Biochemist: What are the two sequences?

Structural biologist: The target is the BclA C-terminal domain-containing protein from Lachnospiraceae, possibly just one domain of it: MPLVFDRNGAVLGDAVVHGQNSPDITIRQPGTYYVSFHGAVTPGPGAAFPLSVRLFLTSQGTEVAGASAVHTFTAPGTTAGMSFSQILDVSSAPAVLQVNSEGGGFIYGEVNICVIKLY

The starting binder is a nanobody, numbered sequentially along its chain: EVQLQASGGGLVQPGGSLRLSCAASGITISDAFLSWYRQAPGKQREVVATIIPDGRTFYQDSVEGRFTISRDMAKNTVYLQMNSLKPEDTAVYFCNAILIGRGTSEYWGQGTQVTVSS

The two are predicted to dock like this:
């Protein structure tokens, strides 16, 4: 399911739009973009271990190759810092980006996504 | 207090060269995404060159091969060497710095005018 960002982590002028408390990050101009994600992930209550989380970037609902991270928790009460980055070519706009999670219910903290137009 | 001070613009003939400088204070440029943008009258501001923290560089197609972005860590300064200048390169040029940490911070320098005319 897509993560919701409650503040703007994308710092770009006219090319990238993100509304507060939205999973959507909209690229409005074609171009080449650097995408960086980081956040803290903690297993939700009542989880069974081992428990794996996978975070991955989608563009228009399709996974972006290489824009993912995996972590396996072995105990409750632990938090993992997770990050990925990727260079993304956007050939047609608009393109909606989201970060998705799979593997179970997780608690997210200090999540940030940054989308930078390189050229 | 973060400041980016862009300089080095001017009037130059087609085929000429200029080197823009952007001196940074209040941040360490080795950690930053550093870009040069330009804005021609009546047009949207566009990114022309970027250097990222690992040193890789990226260029808009129209300037690749002619422009070179670089940085000097000792002087905390980013440069844009502009060679083989064309009238279509006429614009105000701005330096930009983005730092990704616990949050993302973006800083802009004041523009420097580049005019390419015969």

Biochemist: Where does it sit?

Structural biologist: Across the target's strands bearing Val11, Tyr34, His38, Asn112, Cys114 and Ile116, and against its terminal Leu118 and Tyr119. The binder's CDR1 and CDR3 cover the strands, while CDR2 and framework Val47 meet the tail. All structures and outcomes here are inferred from a prediction model, not measured.

Biochemist: What does Thr50Asn + Arg56Lys + Phe58Tyr do in CDR2?

Structural biologist: It gives a poorer predicted binder, with no reliable pose. Thr50 hydrogen-bonds to the backbone of target Leu118, and Phe58 rests on target Ile87, Leu118 and Tyr119. Added polarity may suit that greasy patch badly.

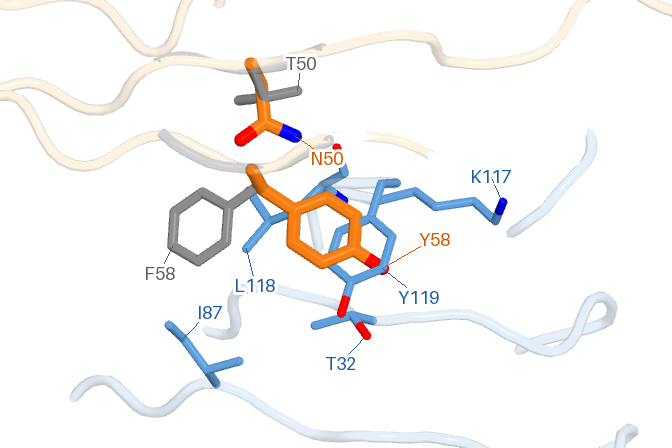
Phe58Tyr + Thr50Asn overlaid on the earlier pose near target Leu118 and Tyr119, with old side chains gray, new ones orange and target residues blue. Throughout, dashed lines are the polar contacts of just the one model drawn; only those that persist from model to model count as bonds in the text.

Biochemist: And Gly103Ser + Thr104Asn, in CDR3?

Structural biologist: This is a better predicted binder and becomes the working design. Asn104 keeps threonine's hydrogen bond to target Asn112 and its packing on Cys114, while Ser103 only grazes target Arg7. These contacts hardly explain the gain.

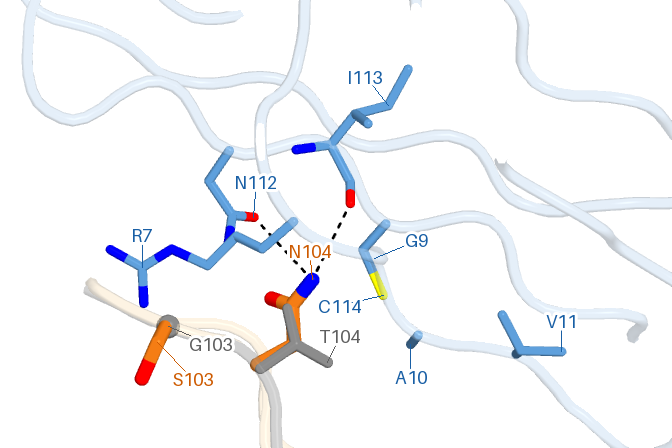
Thr104Asn + Gly103Ser with target Arg7, Asn112 and Cys114.

Biochemist: What about Ile52Ala + Arg102Tyr?

Structural biologist: A far poorer predicted binder results, without a dependable pose. Ile52 only brushes target Leu118, and Arg102 target His38 and Asn112, so the cause is unclear.

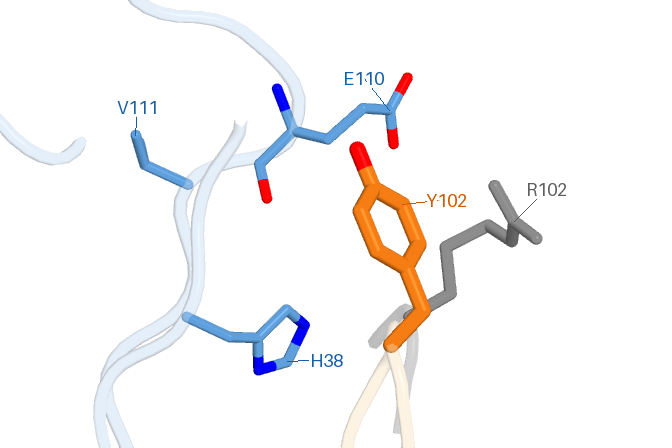
Arg102Tyr overlaid on the earlier pose, near target His38 and Glu110.

Biochemist: Phe33Tyr + Ile52Val + Gly101Asn, across all three loops?

Structural biologist: The variant is a poorer predicted binder, and it docks differently. Residue 33 leaves target Tyr34 and Ile116 for Gly44 and Pro45. Residue 101 trades its backbone hydrogen bond to target His38 for bonds to Val4 and Phe106.

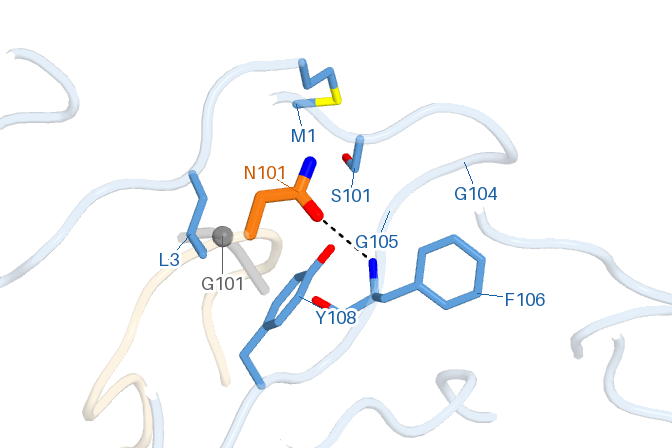
Gly101Asn near target Met1, Phe106 and Tyr108, with the old binder overlaid on the new pose.

Biochemist: How does Phe33Leu + Ile52Leu + Ile100Leu + Ser105His fare?

Structural biologist: It is a better predicted binder, and all four carry forward. Leu33 still covers target Tyr34 and Ile116, and Leu52 now reaches Tyr34. Residue 100 keeps target Tyr34 and Cys114 but loses Ile116; His105 makes no lasting contact. Binder Ile98 takes over from Asn104 on target Cys114, and binder Glu106 gains target Val11. The leucines may fit around the tyrosine ring more comfortably.

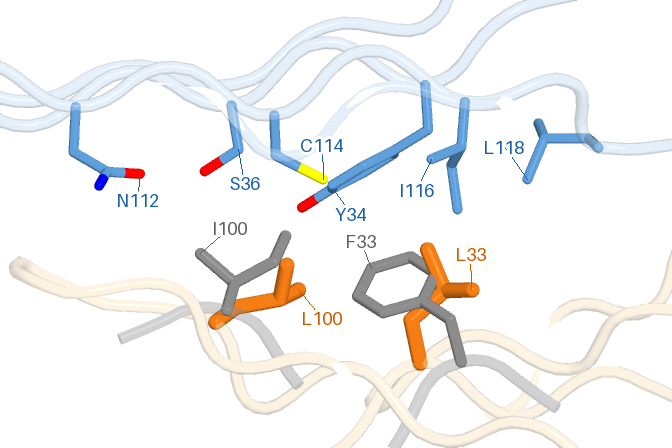
Ile100Leu + Phe33Leu with target Tyr34, Cys114 and Ile116.

Biochemist: Tyr59Ile + Arg102Pro?

Structural biologist: As a predicted binder it is about equal, so the working design stands. Pro102 gains packing on target His38 and a backbone hydrogen bond to Asn112, with no net benefit. Residue 59 skims target Tyr119 either way.

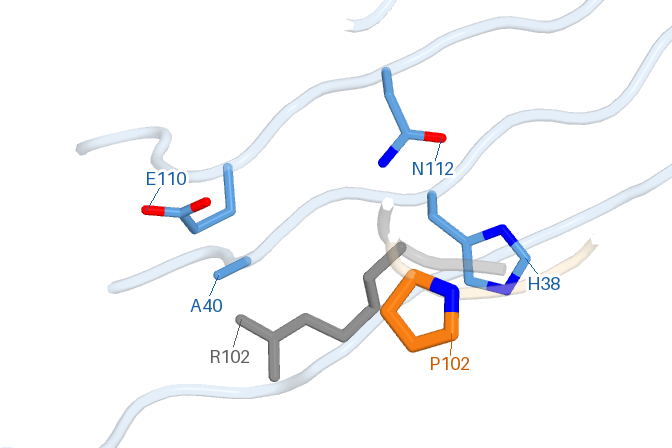
Arg102Pro with target His38 and Asn112.

Biochemist: What happens with Leu33Phe + Ile98Tyr + Gly101Phe + Arg102Leu?

Structural biologist: That makes a much poorer predicted binder, with no trustworthy pose. Ile98 lies against target Val11, Cys114 and Ile116, and Gly101 against His38, so rings could crowd either spot. Phe33 is a weaker suspect, since the starting design accommodates it.

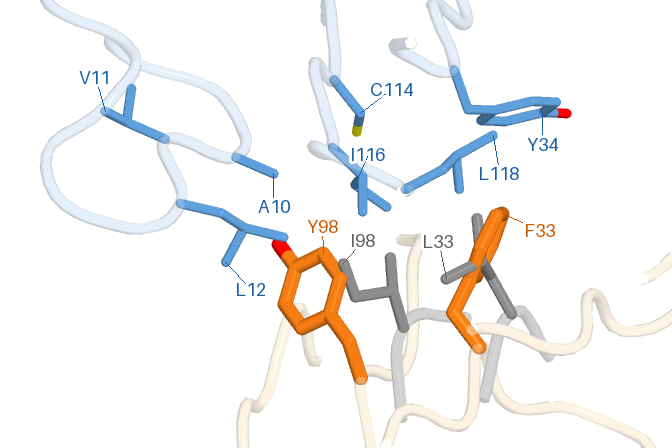
Ile98Tyr + Leu33Phe with target Val11, Tyr34 and Ile116.

Biochemist: And Leu33Phe + Phe58Tyr + Gly101Tyr?

Structural biologist: It is a far poorer predicted binder, and its placement is uncertain. Tyr58 would bring a hydroxyl to the nonpolar patch around target Leu118, and Tyr101 would add bulk where glycine bonds to target His38. Either could be responsible.

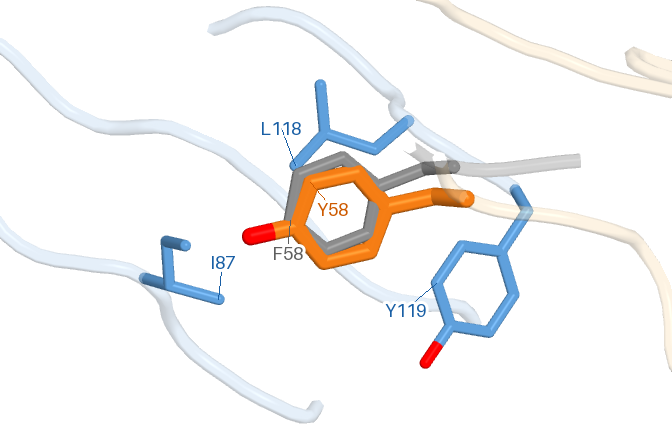
Phe58Tyr with target Ile87, Leu118 and Tyr119.

Biochemist: Leu52Trp + Tyr59Trp + Leu100Phe?

Structural biologist: The model finds a much poorer predicted binder and settles on no pose. Leu52 and Leu100 both lean on target Tyr34, where large, rigid rings may not fit.

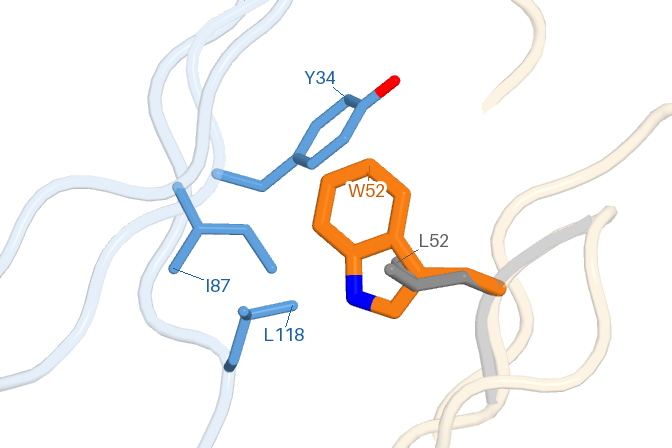
Leu52Trp overlaid on the earlier pose, near target Tyr34 and Leu118.

Biochemist: What of Phe58Pro + Arg102Lys + Asn104Tyr?

Structural biologist: This is a far poorer predicted binder, lacking a credible pose. Proline removes the ring that covers the target's tail and may distort the binder's strand. Tyrosine replaces an asparagine that touches target Val11 and hydrogen-bonds to Asn112.

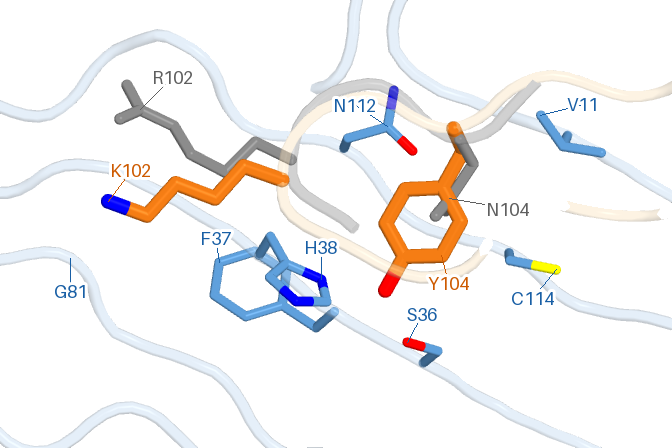
Asn104Tyr + Arg102Lys overlaid on the earlier pose, near target Val11, His38 and Asn112.

Biochemist: Leu100Tyr + Arg102Gln, both in CDR3?

Structural biologist: They yield a much poorer predicted binder that cannot be placed reliably. Arg102 makes only glancing contacts, so I suspect tyrosine overfills Leu100's place on target Tyr34 and Cys114.

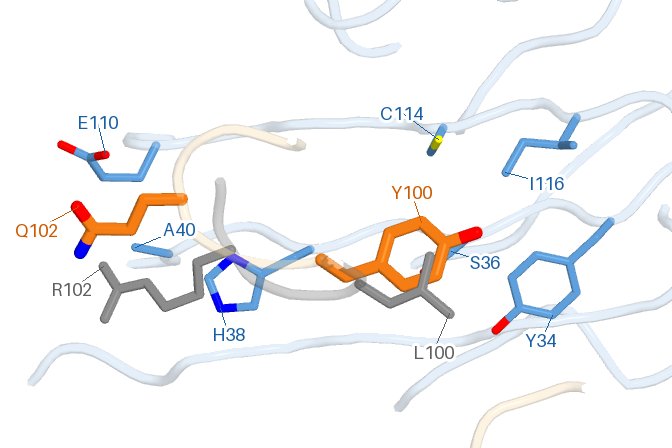
Leu100Tyr + Arg102Gln with target Tyr34, His38 and Cys114.

Biochemist: How about Leu52Tyr + Gly101Glu + Asn104Lys?

Structural biologist: It is a far poorer predicted binder, with no firm pose. Residue 52 grows beside target Tyr34, and long charged side chains replace small ones at target His38 and Asn112. Crowding or the cost of burying charge could explain it.

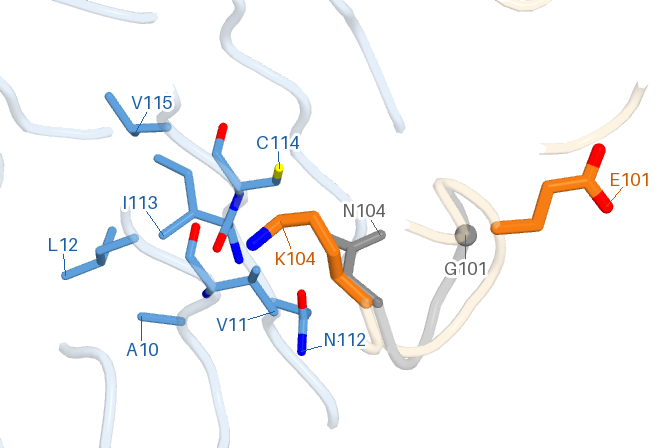
Asn104Lys + Gly101Glu overlaid on the earlier pose, near target Val11 and Asn112.

Biochemist: Ala32Leu + Leu99Arg + Asn104Val?

Structural biologist: Here we have a better predicted binder, which becomes the working design. Residues 32 and 99 have no steady target contact before or after. Val104 gives up asparagine's hydrogen bond to target Asn112 and nestles against that residue and Val11. A compact, strand-favoring side chain may matter more than the bond, though the other substitutions could help indirectly.

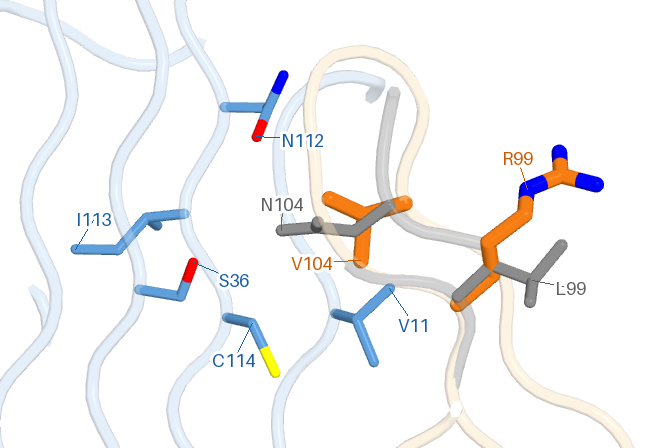
Asn104Val + Leu99Arg with target Val11 and Asn112.

Biochemist: And Gly101Ser + Arg102Pro?

Structural biologist: The pair makes a better predicted binder and is kept. Residue 101 loses its backbone hydrogen bond to target His38, and residue 102 loses the one it has by now to target Asn112. But binder Val104 gains a backbone bond to that asparagine and spreads onto target Gly9 and Ala10. The loop may be reshaped to seat the valine more closely.

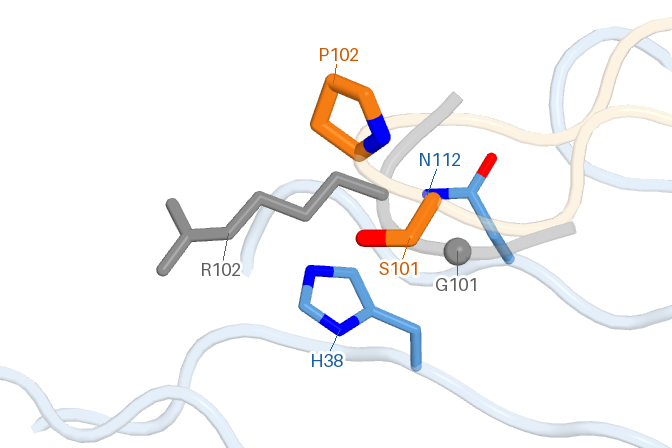
Arg102Pro + Gly101Ser with target His38 and Asn112.

Biochemist: What does Leu100Ile + His105Ser do?

Structural biologist: It produces a far poorer predicted binder. Residue 100 shifts from target Cys114 to Tyr34, and binder Val104 loses target Gly9. Residue 105 only brushes target Val11 either way. Isoleucine's branch near the backbone may unsettle this version of the loop.

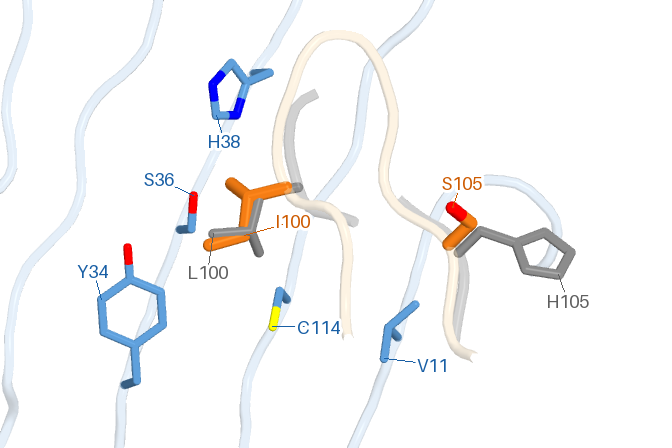
Leu100Ile + His105Ser with target Val11, Tyr34 and Cys114.

Biochemist: Leu52Phe + Tyr59Ser, in CDR2?

Structural biologist: A much poorer predicted binder emerges, with no convincing pose. As with tryptophan and tyrosine, a ring at 52 may crowd target Tyr34. Tyr59 scarcely meets the target, but could support the binder's own fold.

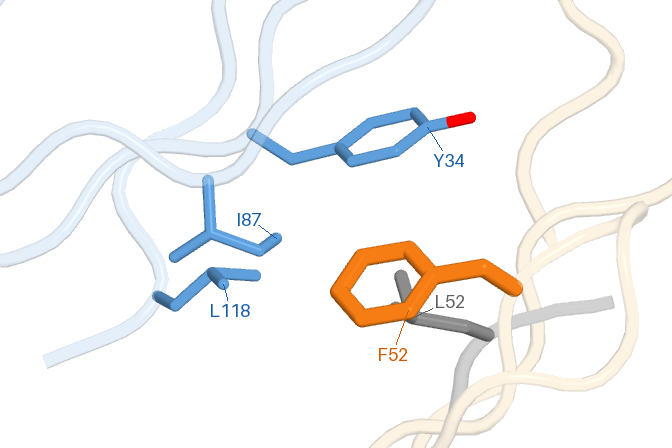
Leu52Phe with target Tyr34, Ile87 and Leu118.

Biochemist: And Thr50Ser + Pro102Tyr + Glu106Gln?

Structural biologist: This variant is a far poorer predicted binder. Ser50 preserves threonine's contacts with target Leu118, and Tyr102 gains packing on target His38 and Gly81 and a backbone bond to Asn112. However, residue 106 loosens from target Val11, binder Leu33 loses target Tyr34, and binder Val104 loses target Gly9 and Ala10. The local gain seems to cost packing elsewhere.

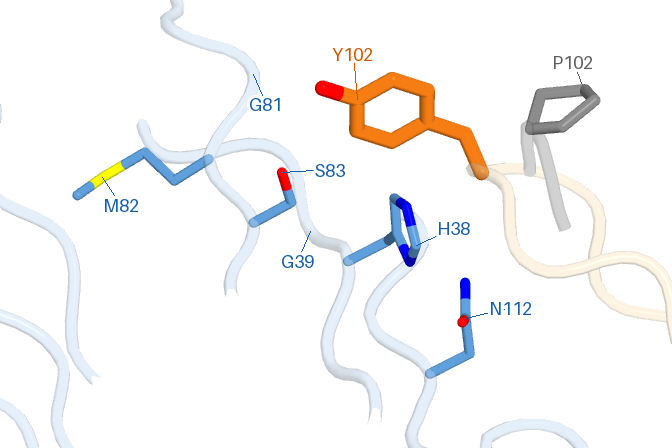
Pro102Tyr with target His38, Gly81 and Asn112.

Biochemist: Which design comes out best overall?

Structural biologist: The one carrying Ala32Leu + Phe33Leu + Ile52Leu + Leu99Arg + Ile100Leu + Gly101Ser + Arg102Pro + Gly103Ser + Thr104Val + Ser105His. It is a far better predicted binder than the start, with a confidently modelled interface: EVQLQASGGGLVQPGGSLRLSCAASGITISDLLLSWYRQAPGKQREVVATILPDGRTFYQDSVEGRFTISRDMAKNTVYLQMNSLKPEDTAVYFCNAIRLSPSVHEYWGQGTQVTVSS

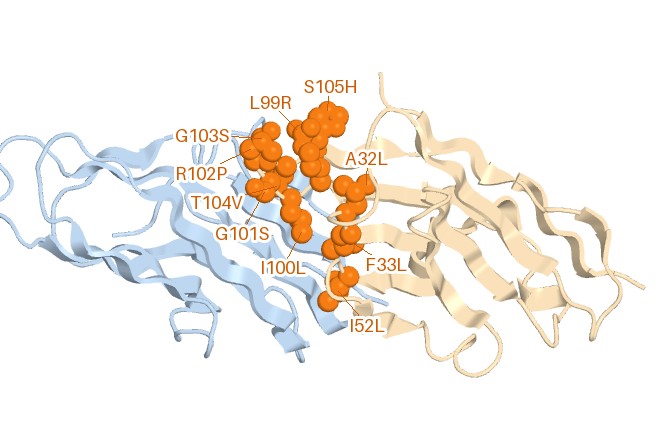
The final complex, with the target pale blue, the binder pale orange and side chains that differ from the start as orange spheres.

Biochemist: So what does this target want from a binder?

Structural biologist: The predictions favor medium-sized aliphatic side chains over its strands: binder Leu33 and Leu52 on target Tyr34, Ile98 across target Val11, Cys114 and Ile116, Leu100 on target Cys114, and Val104 between target Val11 and Asn112. Small Ser101 and rigid Pro102 appear to support that arrangement. The target's tail is held by binder Val47, Phe58 and Thr50, whose hydroxyl can bond to the backbone there. Binder Glu106 rests on target Val11, and framework Arg45 forms a salt bridge with target Asp14.

They disfavor aromatics at binder positions 52, 98, 100 and 102, large or charged residues at 101 and 104, and replacing Phe58. Every substitution comes with others, so these are patterns rather than isolated effects, but close nonpolar fit appears to count for more than added bulk or any single hydrogen bond.